Designing a minibinder for an Azorhizobium cyclic nucleotide-binding protein

The target is a cyclic nucleotide-binding protein from Azorhizobium, or possibly one domain of it. The site is mostly helical, lying along the chain's C-terminal region and taking in nearby loops. The binder has 90 residues.

Target sequence: MSLDQDVVLLQSVPTFRALSAEALRALAISVEERRLSPGEVLFRAGEPADCGYVVRTGRIEVFTAKGDRRAQRLEVTPGGLVGEMALILERPRPADAVAIDAATVLRIPRTTFLRVLESFPEAAVELRKLIAQRVETVLRSLDGLRDKLETPVRPPARKG

Starting binder: MSKEEKKLAALAEYLEEKKLEIKNALDNGDKEKAIEILKEIAKGLLAFLAASNKEAKEKFEKLVEKHPENDPDKILEVIKFFAKELKKER

Co-folded model of the target and the binder:
């Protein structure tokens, strides 16, 4: 709606929190609002990706489909970013994203995001730090699988 | 956006995909496949280190050579060493 309201929402996003006010305004100028009904698909795994989305209202479930099952389910709530890697990489969506309830999201095109980074070098430095933190988090979760790799062969326990 | 930043984003996406493959292998009781994927991750990190930091690459290669077995603890320690070196990057 208003530019100021969009800037406040974008500022609340953890990924964008370190960006300057000028960088956030530049980003906010190009966002597009999209409304979703409950159960509506935002995107599916394998689709071309050219944007990310910030949740304004409602909740989006991100998951990978394995046959008839949903794996790696994550609920994204207001202020959260869906499709973060699509802002940087030209790769197919790695997961499905579906509205849990009625939702409103802001669409951020990759071309706009990259242009903001080119125009605001401090933003690019902060983004580098955030990407490195994400890599570290994934590496740490791989270490958390150690017990399953060392345990004598047994049927995996059900997650509860 | 710099080439380094694009490489970090690509690495993050690669690691997420491999984490899922390991989880799926473990859920199917295929421990040998999970270890094989971990070894592939270690090789991918070695290639990434070679592109980014030659000193870290040398340390990484040394650790891999000292533990050439299918011991998941040793493989995970190499991966953990990489995570520590990533934090030291500017």

All structures here are computed, so every effect on binding is a prediction, not a measurement. Each mutant is built from and compared with the reference, meaning the best design so far. Swaps are always in the binder.

Mutant 1. Problem: What do E13M, P72F and R90Q do together?

Solution: Predicted binding is weaker. In helix 1, Glu13 forms a salt bridge with target Arg91, which methionine gives up to touch target Met85 and Pro94. Phe72 extends proline's contact with target Leu149 to Arg146 and Glu150, while Gln90 only grazes target Arg128. The lost bridge may matter, but the three effects cannot be separated.

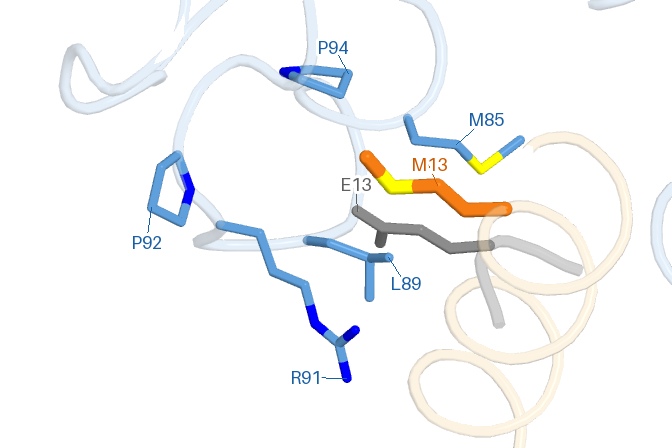
E13M is shown near target Met85, Arg91 and Pro94, with the old side chain gray, the new one orange and target residues blue. Each close-up shows one of several predicted models, with close polar atoms joined by dashes; the text follows the consensus of the predictions, so the two can differ.

Mutant 2. Problem: How does L15A, in helix 1, affect binding?

Solution: Predicted binding is much weaker. Leu15 rests against target Val138 and Leu139, and with alanine the complex cannot be modeled reliably. In this reference, the leucine's nonpolar bulk may help seat the helix.

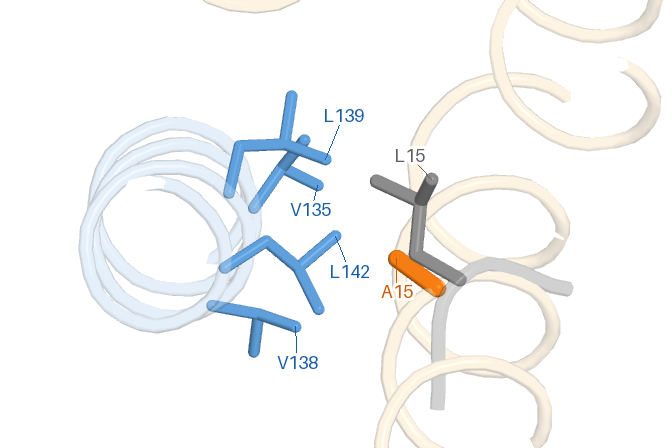
L15A is shown with target Val135, Val138, Leu139 and Leu142.

Mutant 3. Problem: What follows from K84D, in helix 4?

Solution: The swap strengthens predicted binding. Lys84 has no lasting target contact, whereas aspartate forms a salt bridge with target Arg140. Replacing a positive charge with a negative one beside arginine is the likely benefit. Binder Leu45, Ile79 and Ala83 also gain contacts, with target Leu139, Leu142 and Arg140 respectively. This mutant becomes the reference.

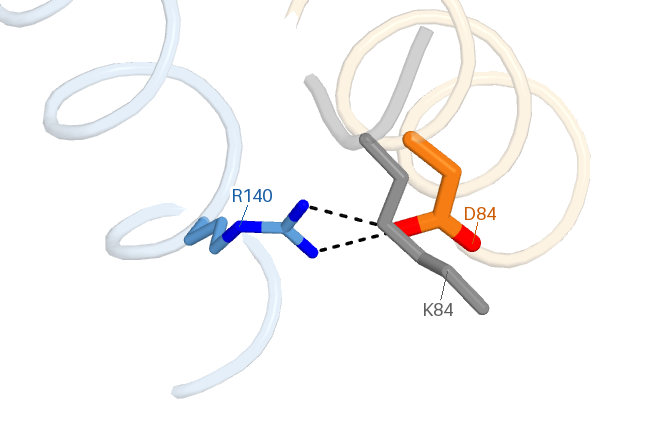
K84D is shown with target Arg140.

Mutant 4. Problem: Does L86M, also in helix 4, make a difference?

Solution: Predicted binding is about the same. Methionine keeps leucine's contact with target Val135 and adds Ala132. Either nonpolar side chain seems to serve, and Leu86 stays.

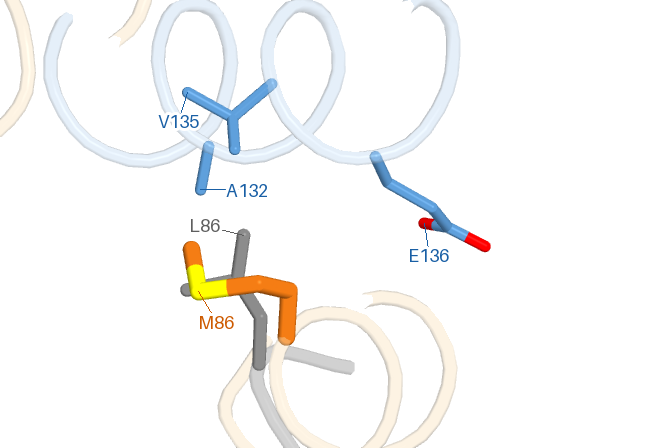
L86M is shown with target Ala132, Val135 and Glu136.

Mutant 5. Problem: What does R90Q do by itself?

Solution: It leaves predicted binding essentially unchanged. The binder's terminal Arg90 now lies against target Ala132 and Gln133 and pairs with Glu136, while glutamine merely brushes Lys129 and Ala132. A salt bridge at a probably mobile chain end may be worth little. The reference stands.

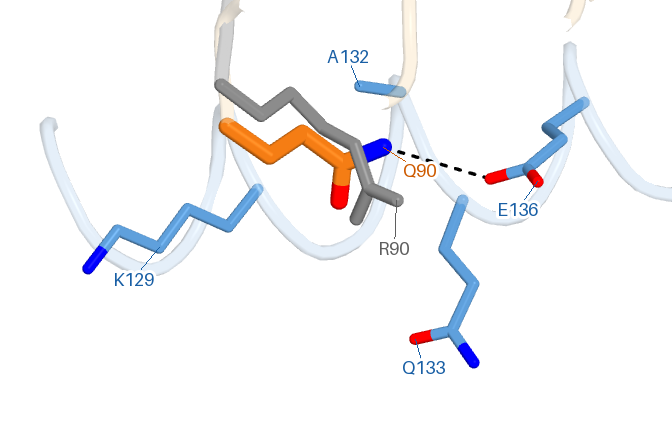
R90Q is shown with target Lys129, Ala132, Gln133 and Glu136.

Mutant 6. Problem: At the binder's other end, what is the effect of M1F?

Solution: Predicted binding is stronger. Met1 touches target Ile88 and Leu114. Phenylalanine keeps Ile88 and trades Leu114 for Leu117, Ala124, Leu127 and Ile131. Its broad, nonpolar ring probably fills this hydrophobic pocket more fully. The reference now carries Phe1.

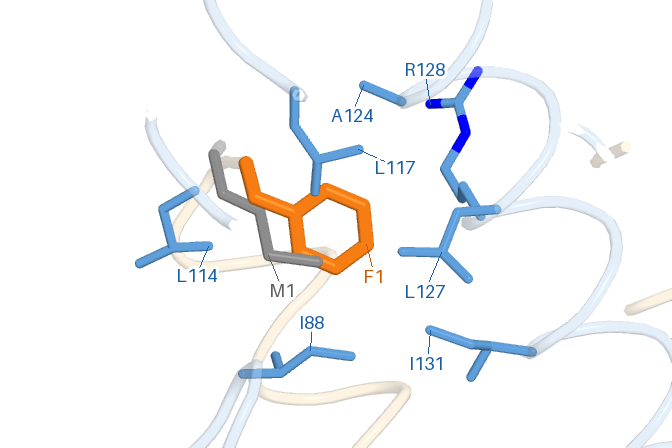
M1F is shown with target Ile88, Leu117, Ala124, Leu127 and Ile131.

Mutant 7. Problem: How does L26H, late in helix 1, compare?

Solution: Little changes in predicted binding. Leucine meets target Leu145 and Lys148, and histidine meets only Lys148. Binder Lys19 also loses its hydrogen bond to target Ser141. Neither loss seems costly, but the swap is not kept.

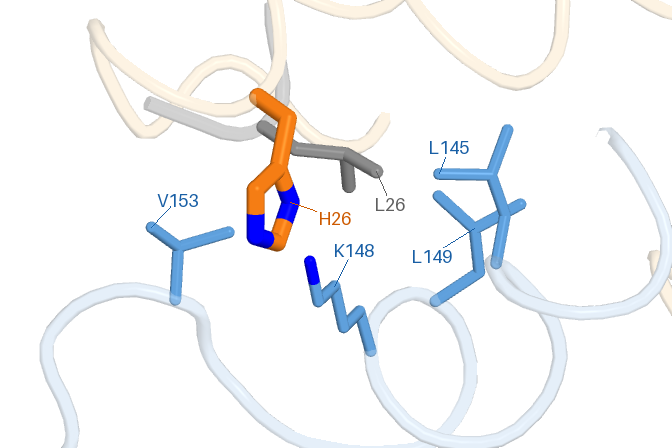
L26H is shown with target Leu145, Lys148 and Leu149.

Mutant 8. Problem: What happens with A12L, midway along helix 1?

Solution: This mutant has stronger predicted binding. Alanine hardly reaches target Ile131 and Val135, while leucine sits against both and against Arg134. Filling that gap with nonpolar bulk seems to outweigh the contacts lost by binder Ala9, with target Ile131, and binder Leu15, with target Val135 and Val138. Leu12 joins the reference.

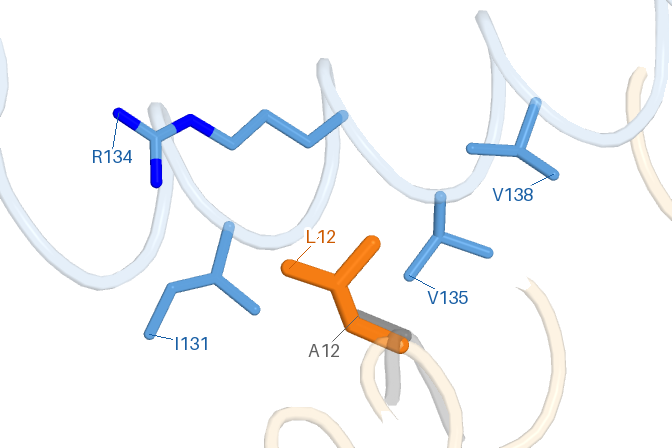
A12L is shown with target Ile131, Arg134 and Val135.

Mutant 9. Problem: What does F1Y do?

Solution: Predicted binding holds roughly level. Tyrosine keeps target Leu117 but leaves phenylalanine's other partners for Leu114 and Glu118, perhaps to accommodate its hydroxyl. Binder Glu4 gains a salt bridge with target Arg128, which may compensate. Phe1 stays.

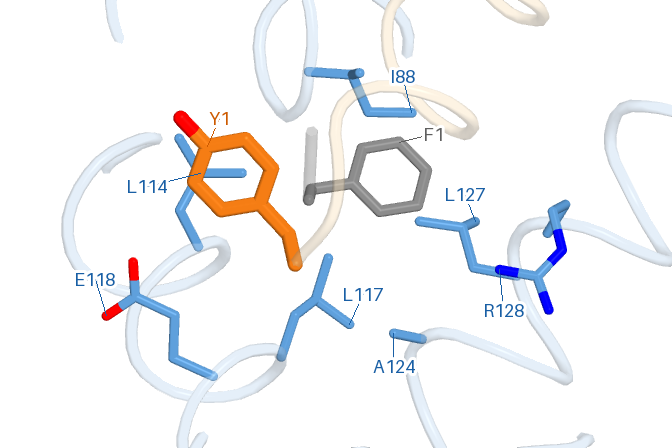
F1Y is shown with target Ile88, Leu114, Leu117 and Glu118.

Mutant 10. Problem: How does L26I fare?

Solution: There is no clear change in predicted binding. Isoleucine retains leucine's contacts with target Leu145 and Lys148 and adds Leu149. Given the similar result with histidine, this position appears tolerant. The reference keeps Leu26.

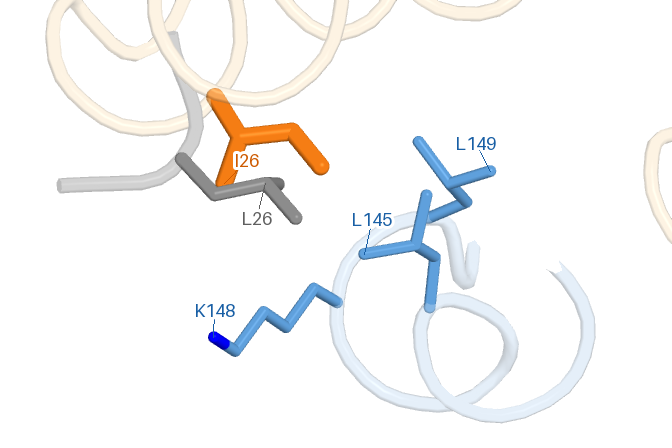
L26I is shown with target Leu145, Lys148 and Leu149.

Mutant 11. Problem: What comes of combining E5D, L15A and R90Q?

Solution: Together they give stronger predicted binding. In helix 1, Asp5 preserves glutamate's salt bridge to target Arg128, and Ala15 touches target Val138 where leucine touched Leu139. Gln90 keeps target Ala132 but drops Gln133 and the Glu136 bridge. These contacts do not explain the gain, and no single swap can be credited. L15A was very damaging earlier, so its effect seems to depend on context, possibly because binder Leu12 now supplies bulk nearby. All three swaps enter the reference.

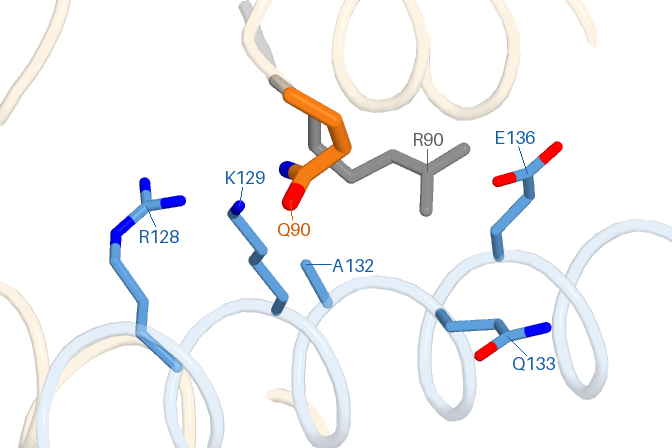
R90Q is shown with target Ala132, Gln133 and Glu136.

Mutant 12. Problem: What is the effect of F1H?

Solution: Predicted binding weakens. Histidine loses all of phenylalanine's pocket contacts and only skims target Arg128. Binder Asp5 and Ala9 also lose packing, against target Arg128 and Ile131 respectively. A smaller, more polar ring is probably a poor match for this hydrophobic surface, and Phe1 remains.

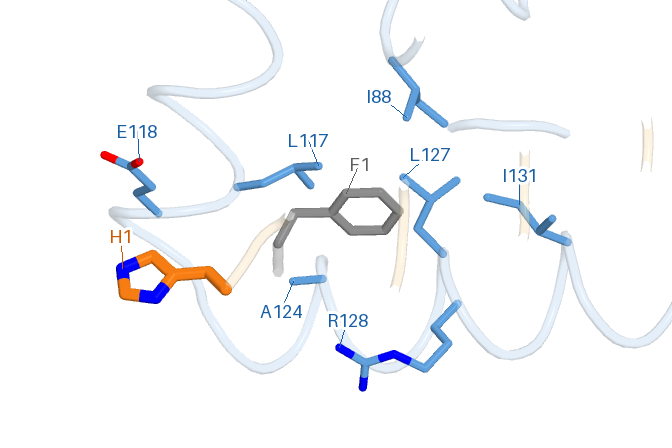
F1H is shown with target Ile88, Leu117, Leu127, Arg128 and Ile131.

Mutant 13. Problem: How do L11K, E16A and L76F act together?

Solution: They make predicted binding much weaker. In helix 1, Lys11 loses leucine's contact with target Val135, while position 16 only grazes target Val138 before and after. In helix 4, Phe76 keeps target Leu142 and Arg146 and adds Asp143 and Leu149, but binder Leu38 and Pro72 lose their hold on Leu149. A charge at a nonpolar contact or crowding by the ring could be responsible. The reference is unchanged.

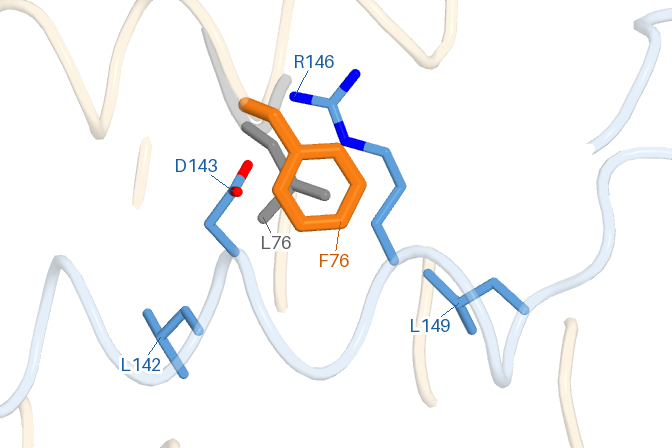
L76F is shown with target Leu142, Asp143, Arg146 and Leu149.

Mutant 14. Problem: What does A83E do in helix 4?

Solution: The result is weaker predicted binding. Alanine sits against target Arg140, and glutamate touches both Arg140 and the like-charged Glu136. Binder Asp84 loses its salt bridge to Arg140, and binder Leu11 and Ile79 lose nonpolar contacts. The larger, charged side chain seems to disturb its neighbors' fit, and Ala83 stays.

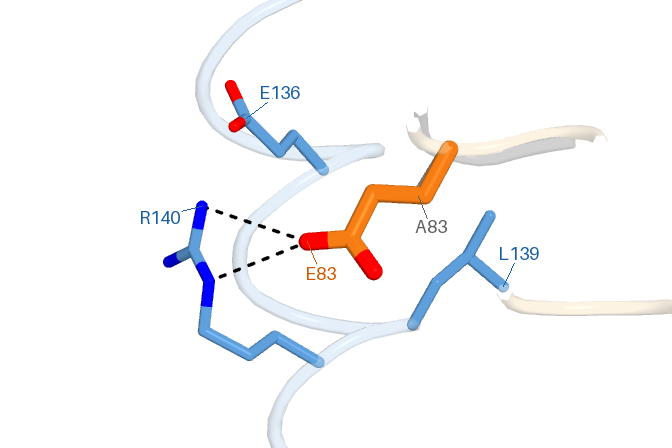
A83E is shown with target Glu136, Leu139 and Arg140.

Mutant 15. Problem: What about L8E, in helix 1?

Solution: Predicted binding is weaker here. Leucine contacts target Arg128, Ile131 and Ala132. Glutamate keeps the last two but forms no bridge to Arg128. Holding a charge against nonpolar residues probably costs favorable interactions with water. The swap is dropped.

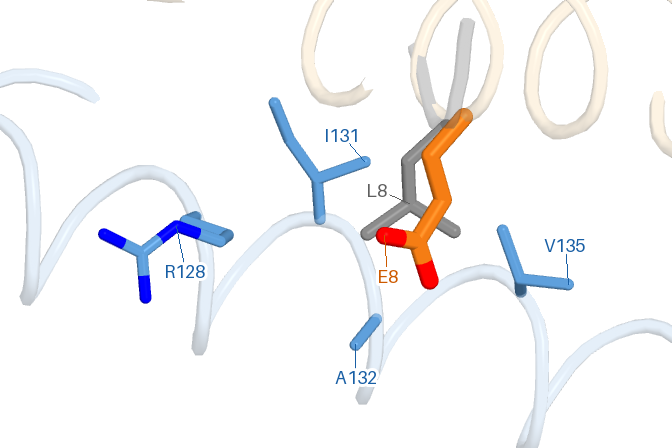
L8E is shown with target Arg128, Ile131 and Ala132.

Mutant 16. Problem: What is the joint effect of F1M, L12A and D84E?

Solution: Predicted binding becomes far weaker. Met1 stays in the pocket and gains target Leu114, but loses Ala124 and Ile131. Ala12 only brushes leucine's partners, target Ile131, Arg134 and Val135. Glu84 keeps the bridge to target Arg140. Undoing two earlier gains is the likely cause, though D84E is not tested alone. The reference holds.

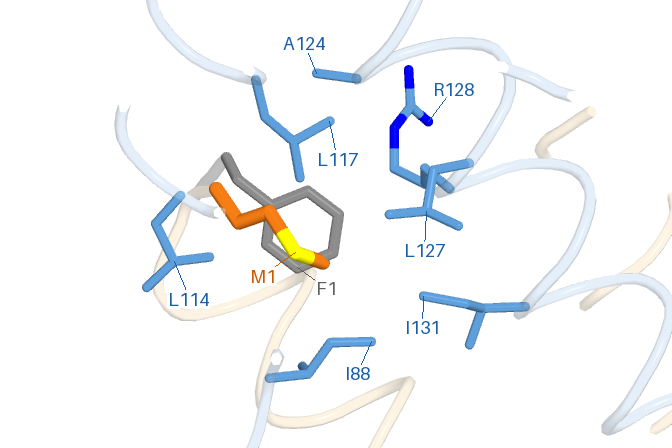
F1M is shown with target Ile88, Leu114, Leu117, Ala124, Leu127 and Ile131.

Mutant 17. Problem: How does the binder respond to F1Y, A9L and L45F?

Solution: Predicted binding is much weaker, and no dependable complex emerges. In the reference, Phe1 fills its pocket, Ala9 faces target Leu89 and Ile131, and Leu45 in helix 2 touches target Leu139. F1Y was tolerated earlier, so crowding at position 9 or 45 is plausible but unproven. None of these swaps is kept.

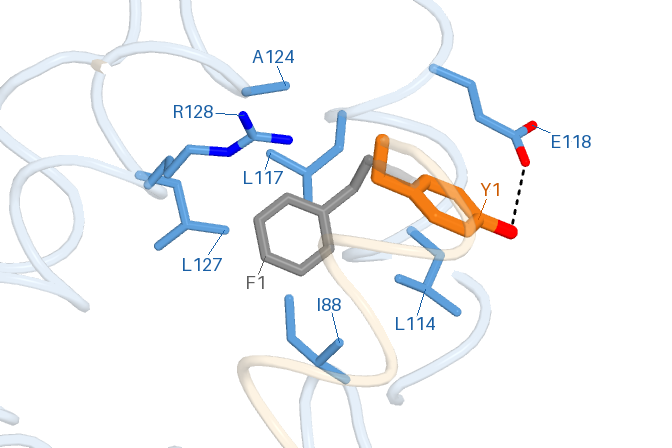
F1Y is shown with target Ile88, Leu117, Ala124 and Leu127.

Mutant 18. Problem: What do the charge reversals E13K, E16R and K87E do?

Solution: Predicted binding stays about the same. Lys13 exchanges the salt bridge to target Arg91 for packing against Met85, Leu89 and Arg91. Arg16, replacing a glutamate that grazes target Val138, pairs with target Glu84 but approaches the like-charged Arg134. Glu87 still touches target Glu136, now with matching charge, and bridges to Arg140. Gains and losses may cancel, and the reference stands.

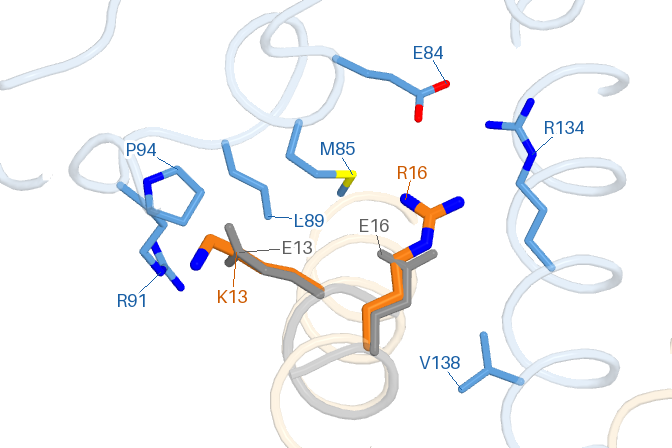
E13K and E16R are shown with target Glu84, Met85, Leu89, Arg91 and Arg134.

The best design overall is mutant 11, which carries M1F, E5D, A12L, L15A, K84D and R90Q. Its predicted binding is far stronger than the starting binder's, and its interface is modeled with confidence.

Final binder: FSKEDKKLAALLEYAEEKKLEIKNALDNGDKEKAIEILKEIAKGLLAFLAASNKEAKEKFEKLVEKHPENDPDKILEVIKFFADELKKEQ

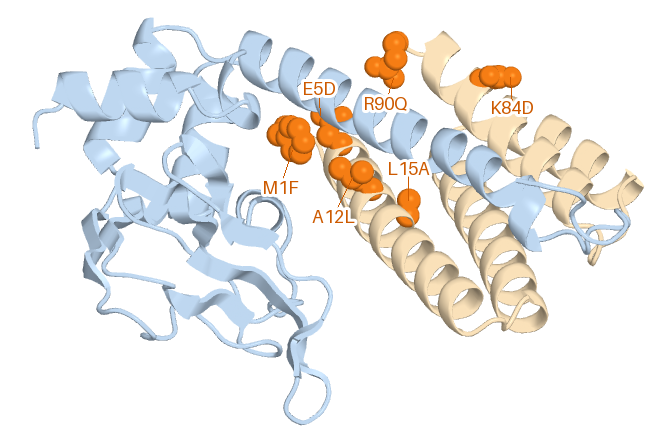
The final complex shows the target in pale blue, the binder in pale orange and the side chains that differ from the start as orange spheres.

For this target, the predictions favor a hydrophobic strip flanked by complementary charges. The clearest gains come from binder Phe1 in the pocket around target Ile88, Leu117 and Leu127, binder Leu12 against target Ile131 and Val135, and binder Asp84 opposite target Arg140. Binder Leu8 and Leu11 extend the nonpolar contact, and Leu45, Leu76 and Ile79 cover target Leu139 and Leu142. Acidic binder residues at 5 and 13 pair with target Arg128 and Arg91, although their individual value is untested.

Binder positions 26, 86 and 90 tolerate the alternatives tried, while position 15 accepts alanine only in the later combination. The predictions argue against histidine at 1 and glutamate at 8 or 83. Less certainly, since the evidence comes from combined swaps, they also disfavor a charge at 11 and extra bulk at 9, 45 or 76.